# An antibody Fv against DNA polymerase III subunit chi

Target, the chi subunit of bacterial DNA polymerase III: MSDITFYVLPTASQHERYVFTCKLIEKAYRTGVFCYVLTDDNAQSQRIDDLLWTFRAGSFIPHQIYVGEAPAIPQVLIGTLPPPKDWQNTVLNLSSNCTTANRVLEILDNSEATKATGRQRYRQYKDAGHELTTHKM

Starting Fv: VH: QVQLQQSGPELVKPGASVKISCKASGYTFTKYPMNWVKQRPGQGLEWIGRIIIKPDVTNYSEKFKGKATLTADKSSSTAYMHLSSLTSVDSAVYFCARESPDGNPASPFAYWGQGTSVTVSS VL: DILLTQSPAILSVSPGERVSLSCRASQSVLLYLHWYQQRTNGSPRPLIKYASQLVSGIPSRFSGSGSGTDFTLNINSVESEDIADYFCQQARELPLTFGAGTKLELK

Structure prediction before any mutation:
């Protein structure tokens, strides 16, 4: 059973959705937690990778794109593949598919496409008996 | 083969400015940040800052804000550091350095220029 | 800023000796601690990355240990070419910082 948290943003901006994602990654990193960011495709992965370098002046978050070989050290991973074993504590889900982890963070913007797929995942998590929390931002 | 070739030594008077170059070869220049490091005898190594060449973002150590300005020329694969209002404490060897190729911002500096000596004398 | 304190500042050794160099961080850097060697008139080169991982091409007599705030560089049997300055560097946060170094010199 996963602890699923939905963050519902008031903006339809994809850029603002990704900046919010980076802020969550940074908050977790400051507490010693290395998130896995689950994406739909390589282009989405690359945008998060690039943004983590620059989203806030002074940010410095060890991160890498995951392509199937887990690194030997803890760091943030970004990819389209399922998270490797040691990255299943906290997953930020930007993908259109449900996932499982101890904690799953669902980040939704106000665009109709994101809301539609997000409602579908919310239903699937609920039907599967997961613990759900929603934060309207 | 990754190489970082720096400009030659500088002897300058107090109050002057200097611009040090670091020409990169053997890799895609825009793929990696360029870092700059100062070394004074007996003071060890000090990180000055970095330039992320695309999208041209700089980070400076607070000690060097107002002293150092980092720029890059993509067409010549050359990074630059401008040092202003030089005083005797600015006398040092200055290195450019690039991280290892694993794509992680926290990787060590695997590639260093040969160093540029700056001497400030009256 | 994360302060790195290296000790001793100078260490005099003979070939064949085992030595340990200390680096202490003012706050946890997790495993994001690197060791560099700098020979006279040379540029720094990495020896150990991420506290304990030997850099490709570095002799196996070098090793590193530690996590958090306390780190050690070991040279199992010092050779004459190991006479150099040694620096630790943290990569946990900006600004990146280095220790003041340990000078390894020949007795």
């Amino acid at each position: 059973m996963s602890d699923i948290t939905f963050y519902v943003l008031p903006t339809a901006s994809q850029h603002e959705r990704y900046v919010f994602t980076c802020k969550l990654i940074e908050k977790a990193y400051r507490t010693g937690v290395f998130c896995y960011v689950l994406t739909d495709d390589n282009a989405q992965s690359q945008r998060i990778d690039d943004l983590l370098w620059t989203f806030r002046a002074g940010s410095f978050i060890p991160h890498q794109i995951y392509v199937g070989e887990a690194p030997a050290i803890p760091q943030v991973l970004i990819g389209t593949l399922p998270p490797p074993k040691d990255w299943q504590n906290t997953v930020l889900n930007l993908s259109s598919n449900c996932t499982t982890a101890n904690r799953v963070l669902e980040i939704l913007d106000n665009s109709e496409a994101t809301k539609a797929t997000g409602r579908q995942r919310y239903r699937q998590y609920k039907d599967a008996g997961h613990e759900l929390t929603t934060h309207k931002m | 083969q990754v190489q970082l070739q720096q400009s030659g030594p500088e002897l300058v008077k107090p109050g002057a400015s200097v611009k040090i170059s670091c020409k990169a070869s053997g890799y895609t220049f825009t793929k990696y940040p360029m870092n700059w490091v100062k070394q004074r005898p007996g003071q060890g190594l000090e990180w000055i800052g970095r330039i992320i060449i695309k999208p041209d973002v700089t980070n400076y150590s607070e000690k060097f804000k107002g002293k150092a300005t980092l720029t890059a020329d993509k067409s010549s694969s050359t990074a630059y550091m401008h040092l202003s209002s030089l005083t005797s404490v600015d006398s040092a060897v200055y290195f450019c350095a690039r991280e290892s190729p694993d794509g992680n911002p926290a990787s060590p500096f695997a590639y260093w220029g040969q160093g540029t000596s700056v001497t400030v004398s009256s | 800023d994360i302060l790195l304190t290296q000790s001793p500042a100078i260490l005099s050794v003979s070939p064949g000796e085992r030595v340990s160099l200390s680096c202490r961080a003012s706050q946890s850097v997790l495993l994001y601690l690197h060791w560099y060697q700098q020979r006279t008139n040379g540029s720094p080169r990495p020896l150990i990355k991420y506290a304990s991982q030997l850099v490709s091409g570095i002799p196996s007599r070098f090793s590193g240990s530690g996590s958090g705030t306390d780190f050690t560089l070991n040279i199992n049997s010092v050779e004459s070419e190991d006479i150099a300055d040694y620096f630790c560097q943290q990569a946990r946060e900006l600004p990146l910082t280095f220790g003041a170094g340990t000078k390894l010199e020949l007795k």

The site included helical residues Tyr29, Trp53 and Thr54 of the target, along with loops carrying Phe60, Pro62 and Ile73 to Gln75. The Fv's heavy chain (HC) surrounded Trp53, its light chain (LC) reached Tyr29 and Ile73, and both met Phe60 and Pro62. Residues marked HC or LC belong to the antibody, numbered sequentially along each chain; all others belong to the target.

All structures and binding changes described here came from a computational model, not from experimental observation. Each variant was built on and compared with the reference, the best design up to that point.

## CDR-H3 and the Trp53 helix

HC G103R replaced a glycine that only grazed His63. Predicted affinity increased, and this variant became the reference. The arginine formed salt bridges with Asp49 and Asp50, while HC Asn104 gained a hydrogen bond to the His63 backbone. A long, positive side chain probably suited this position because it could reach two carboxylates that glycine had left unused.

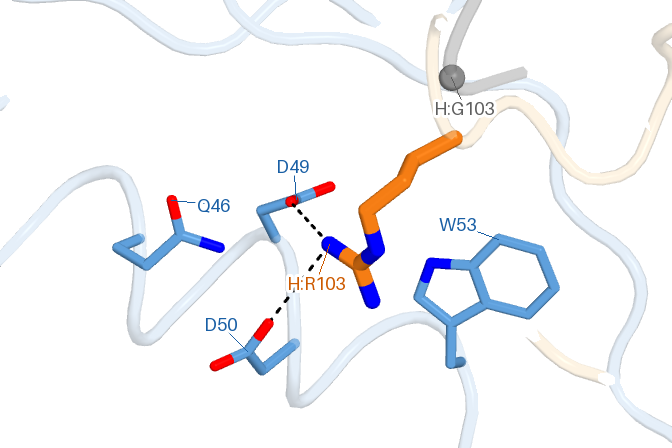
HC G103R beside target Gln46, Asp49, Asp50 and Trp53, with the old side chain in gray, the new one in orange and the target in blue. Each close-up shows one of several predicted models, with close polar atoms joined by dashes; a bond that most other predictions lack is treated as absent in the text.

HC R103Q/P105I changed that arginine and a proline that lay against Trp53, Phe60 and His63. The pair came out far behind in the prediction. No reliable pose emerged, so new contacts could not be read. Losing the charge, the proline's hold on loop shape, or both could have been responsible.

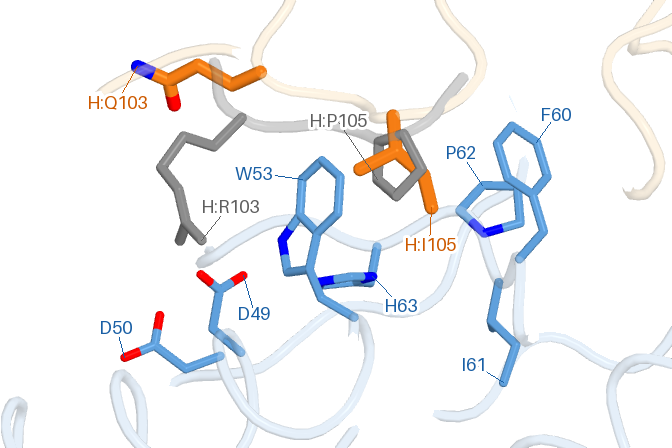
HC R103Q/P105I with target Asp49, Asp50, Trp53 and Phe60 through His63.

HC N104A with LC E93Y replaced an asparagine hydrogen-bonded to Gln75 and the His63 backbone, and a glutamate that brushed Phe60. Predicted affinity decreased sharply. Alanine made neither bond, the tyrosine remained marginal, and LC Arg92 loosened its hold on Tyr29. The missing polar side chain at HC 104 was a plausible cause, though the substitutions were not separated.

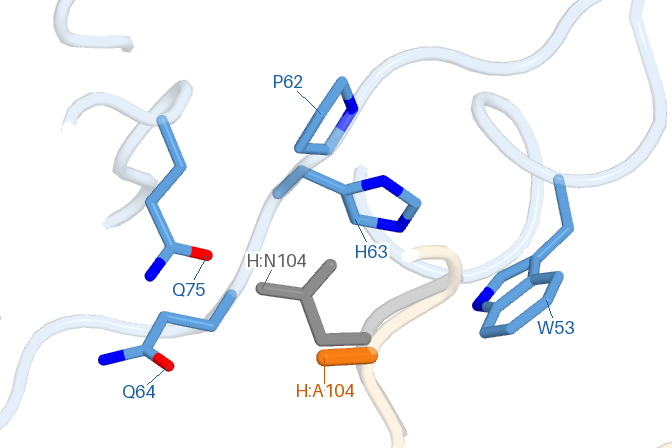
HC N104A near target Trp53, Pro62, His63, Gln64 and Gln75.

HC K31R/E99L altered a CDR-H1 lysine with no steady target contact and a glutamate at the edge of Trp53. This variant came out ahead in the prediction and took over as the reference. HC Arg31 formed a salt bridge with Asp50, and HC Leu99 packed against Trp53. Either could have contributed: arginine complemented the acidic patch, while leucine offered the indole ring a nonpolar neighbor.

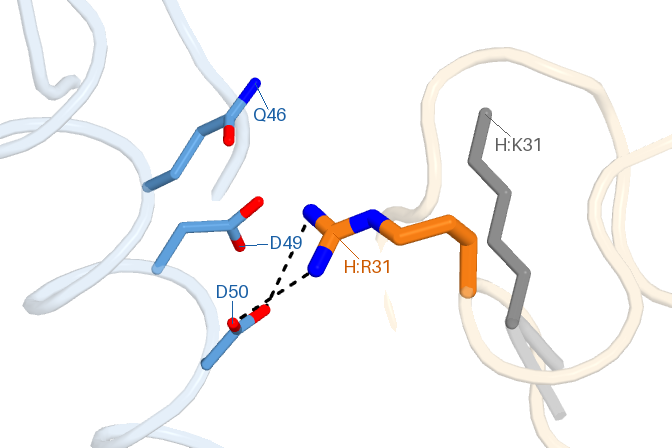
HC K31R alongside target Gln46, Asp49 and Asp50.

## The Phe60 loop and the His63–Gln64 strand

HC D102S with LC L94K changed an aspartate barely in reach of Gln64 and a leucine resting on Phe60. The combination was expected to hurt binding. Serine stayed peripheral, lysine still lay against Phe60, and HC Trp47 and HC Arg50 also came into contact with that ring. A charge beside an aromatic patch may have been costly, but the contacts did not settle this.

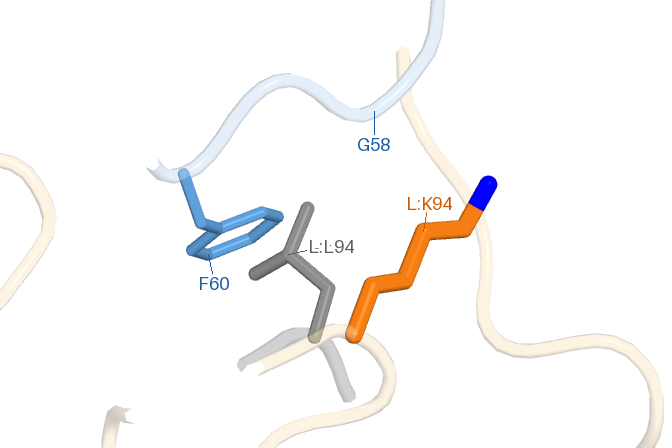
LC L94K with target Gly58 and Phe60.

HC P55A/N104S replaced a CDR-H2 proline that packed on Thr54 and the asparagine, which lay against Pro62 and His63 while making its two hydrogen bonds. Predicted affinity rose, and both substitutions entered the reference. Serine kept both bonds with less packing, alanine scarcely reached Thr54, and HC Lys54 gained a salt bridge to Asp50. The benefit may have come from a compact polar residue at HC 104 or from a small adjustment of CDR-H2.

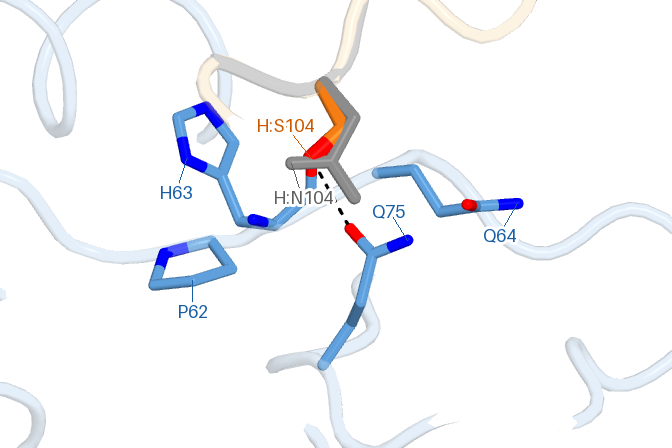
HC N104S among target Pro62, His63, Gln64 and Gln75.

HC D102R reversed the charge of the aspartate that skirted Gln64. The prediction was essentially unchanged, and the reference stayed. Arginine made only glancing contact with Gln64, Val67 and Glu69, suggesting that charge mattered little at this edge.

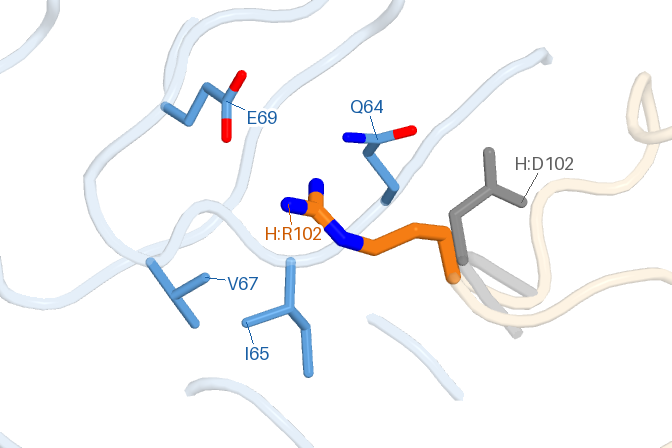
HC D102R near target Gln64, Ile65, Val67 and Glu69.

## Around Tyr29 and Gln75

LC R92W replaced the CDR-L3 arginine that hydrogen-bonded to Tyr29. It came out behind in the prediction. Tryptophan packed against Tyr29 instead, but aromatic contact apparently could not make up for a flexible, charged side chain.

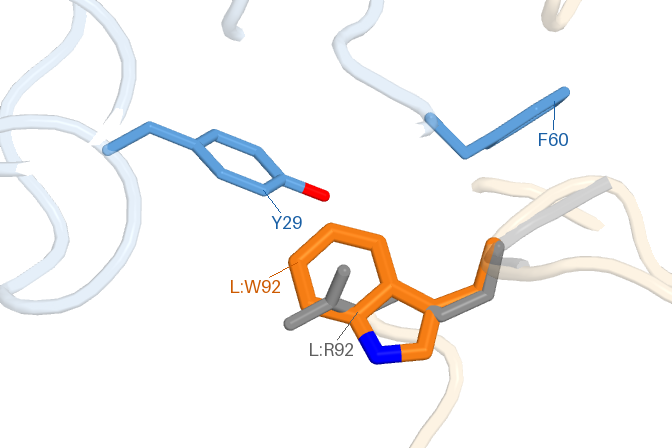
LC R92W with target Tyr29 and Phe60.

HC S104L exchanged the serine bonded to Gln75 and the His63 backbone for leucine. Predicted affinity fell steeply. Leucine rested on Gln64 and made neither bond; HC Leu99 also lost its packing on Trp53, and HC Arg103 its bridge to Asp50. Together with the alanine variant, this single substitution suggested that hydrogen bonding here helped seat the whole loop.

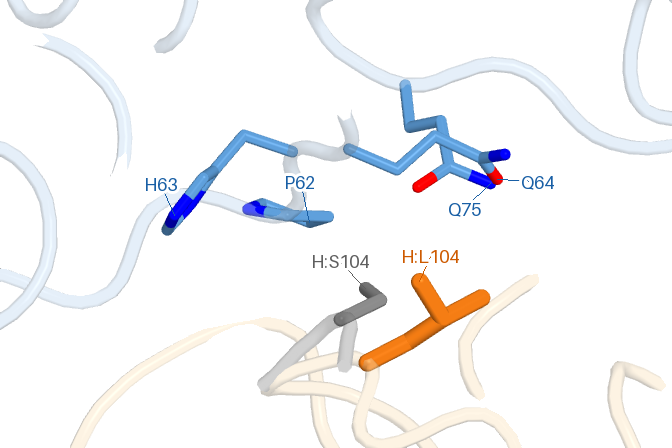
HC S104L beside target Pro62, His63, Gln64 and Gln75.

LC Q53R/R92L changed a glutamine on the fringe of Ala72 and Ile73, together with the arginine bonded to Tyr29. In the prediction, the pair fell behind the reference. The new arginine packed on Ala72, while leucine only skimmed Tyr29 and Phe60. As with tryptophan, a nonpolar residue at LC 92 was a likely liability, although LC Q53R may have contributed.

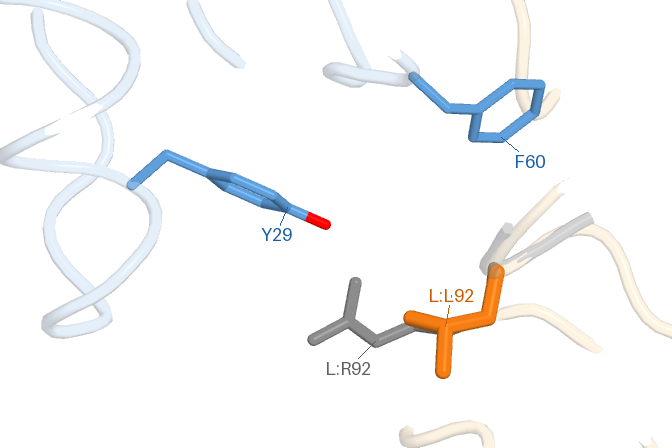
LC R92L near target Tyr29 and Phe60.

## CDR-H2 and its neighbors at Asp50 and Trp53

HC K54P/D102N replaced the lysine bridging to Asp50 and the aspartate near Gln64. Predicted affinity held about level, so neither was kept. Proline made no steady contact, whereas asparagine packed on Gln64 and hydrogen-bonded to it. The gain and loss may have canceled, or both may have been minor.

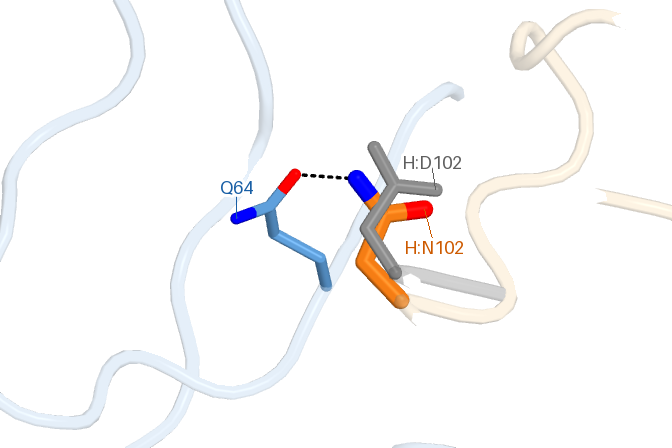
HC D102N with target Gln64.

HC R50G/L99F changed two residues that both pressed against Trp53. The variant was expected to hurt binding severely. Phenylalanine still met the indole, but glycine lost contact with the target. Removing the arginine probably opened a gap beside Trp53, though crowding by phenylalanine could not be excluded.

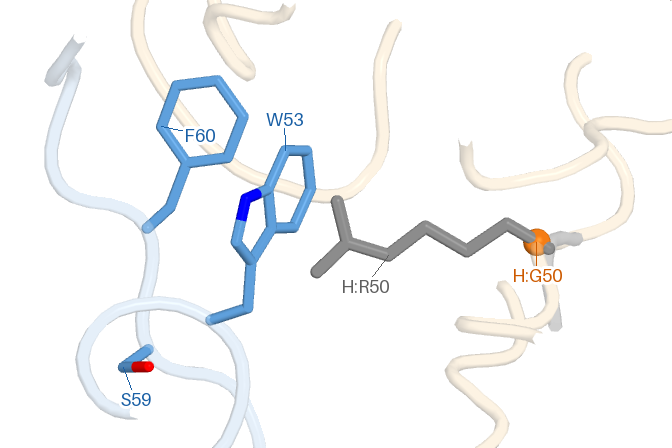
HC R50G near target Trp53, Ser59 and Phe60.

## The light chain at Tyr29, Phe60 and Ile73

LC R92K substituted lysine for the arginine hydrogen-bonded to Tyr29. It drew roughly even in the prediction and was not adopted. Lysine lost the bond and only brushed Tyr29 and Phe60. Since the tryptophan and leucine variants had fared worse, positive charge or polarity seemed more important than that particular bond.

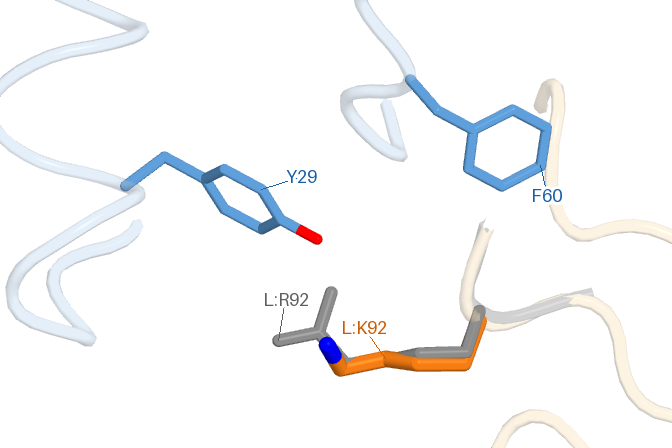
LC R92K beside target Tyr29 and Phe60.

LC Y50L/L94S replaced a tyrosine lying on Ile73 and the leucine on Phe60. Predicted affinity dropped a long way. Both new residues still touched the same partners, so the contacts alone did not explain the loss. Smaller side chains may have covered these hydrophobic residues less well.

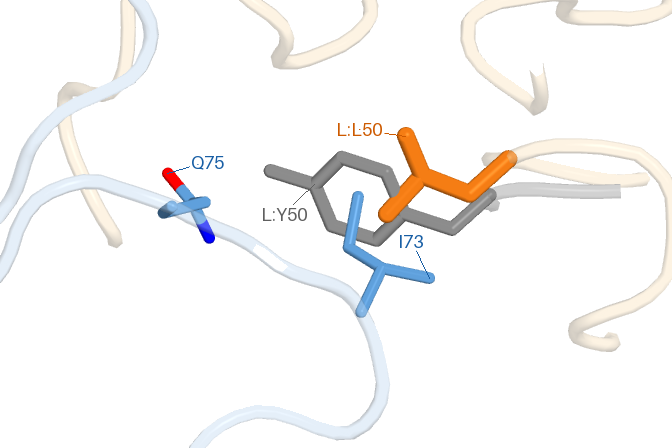
LC Y50L with target Ile73 and Gln75.

## The interface as a whole

The best design carried HC K31R/P55A/E99L/G103R/N104S with the original LC. It came out far ahead of the start in the prediction, with a confidently modeled interface, although HC Arg31 no longer showed a steady salt bridge.

Final Fv: VH: QVQLQQSGPELVKPGASVKISCKASGYTFTRYPMNWVKQRPGQGLEWIGRIIIKADVTNYSEKFKGKATLTADKSSSTAYMHLSSLTSVDSAVYFCARLSPDRSPASPFAYWGQGTSVTVSS VL: DILLTQSPAILSVSPGERVSLSCRASQSVLLYLHWYQQRTNGSPRPLIKYASQLVSGIPSRFSGSGSGTDFTLNINSVESEDIADYFCQQARELPLTFGAGTKLELK

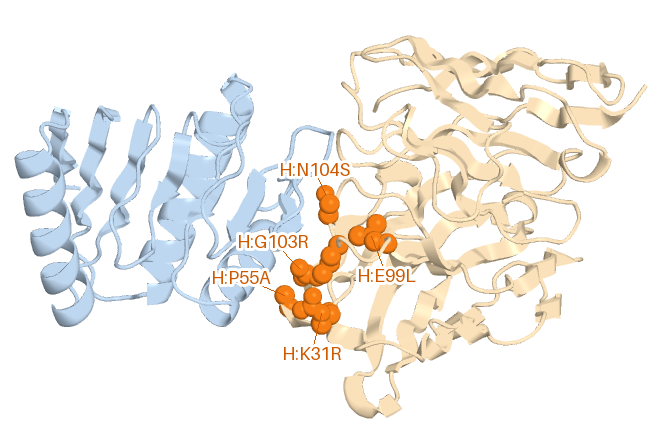
The final complex, with the target in pale blue, the Fv in pale orange and side chains differing from the start as orange spheres.

The predictions favored positive charge facing Asp49 and Asp50, most clearly arginine at HC 103, and a small hydrogen-bonding residue at HC 104, serine or asparagine, for His63 and Gln75. They favored close packing around Trp53 by HC Pro33, Arg50, Ile52, Leu99 and Pro105. On the LC, they favored arginine or lysine at 92, Leu94 on Phe60 and Tyr50 on Ile73, while HC 102 appeared tolerant.

The substitutions to avoid, by these predictions, were nonpolar residues at HC 104 or LC 92. Stripping HC Arg50, replacing HC Pro105, shrinking LC Tyr50 or making LC 94 polar also looked risky, though that evidence came only from paired substitutions.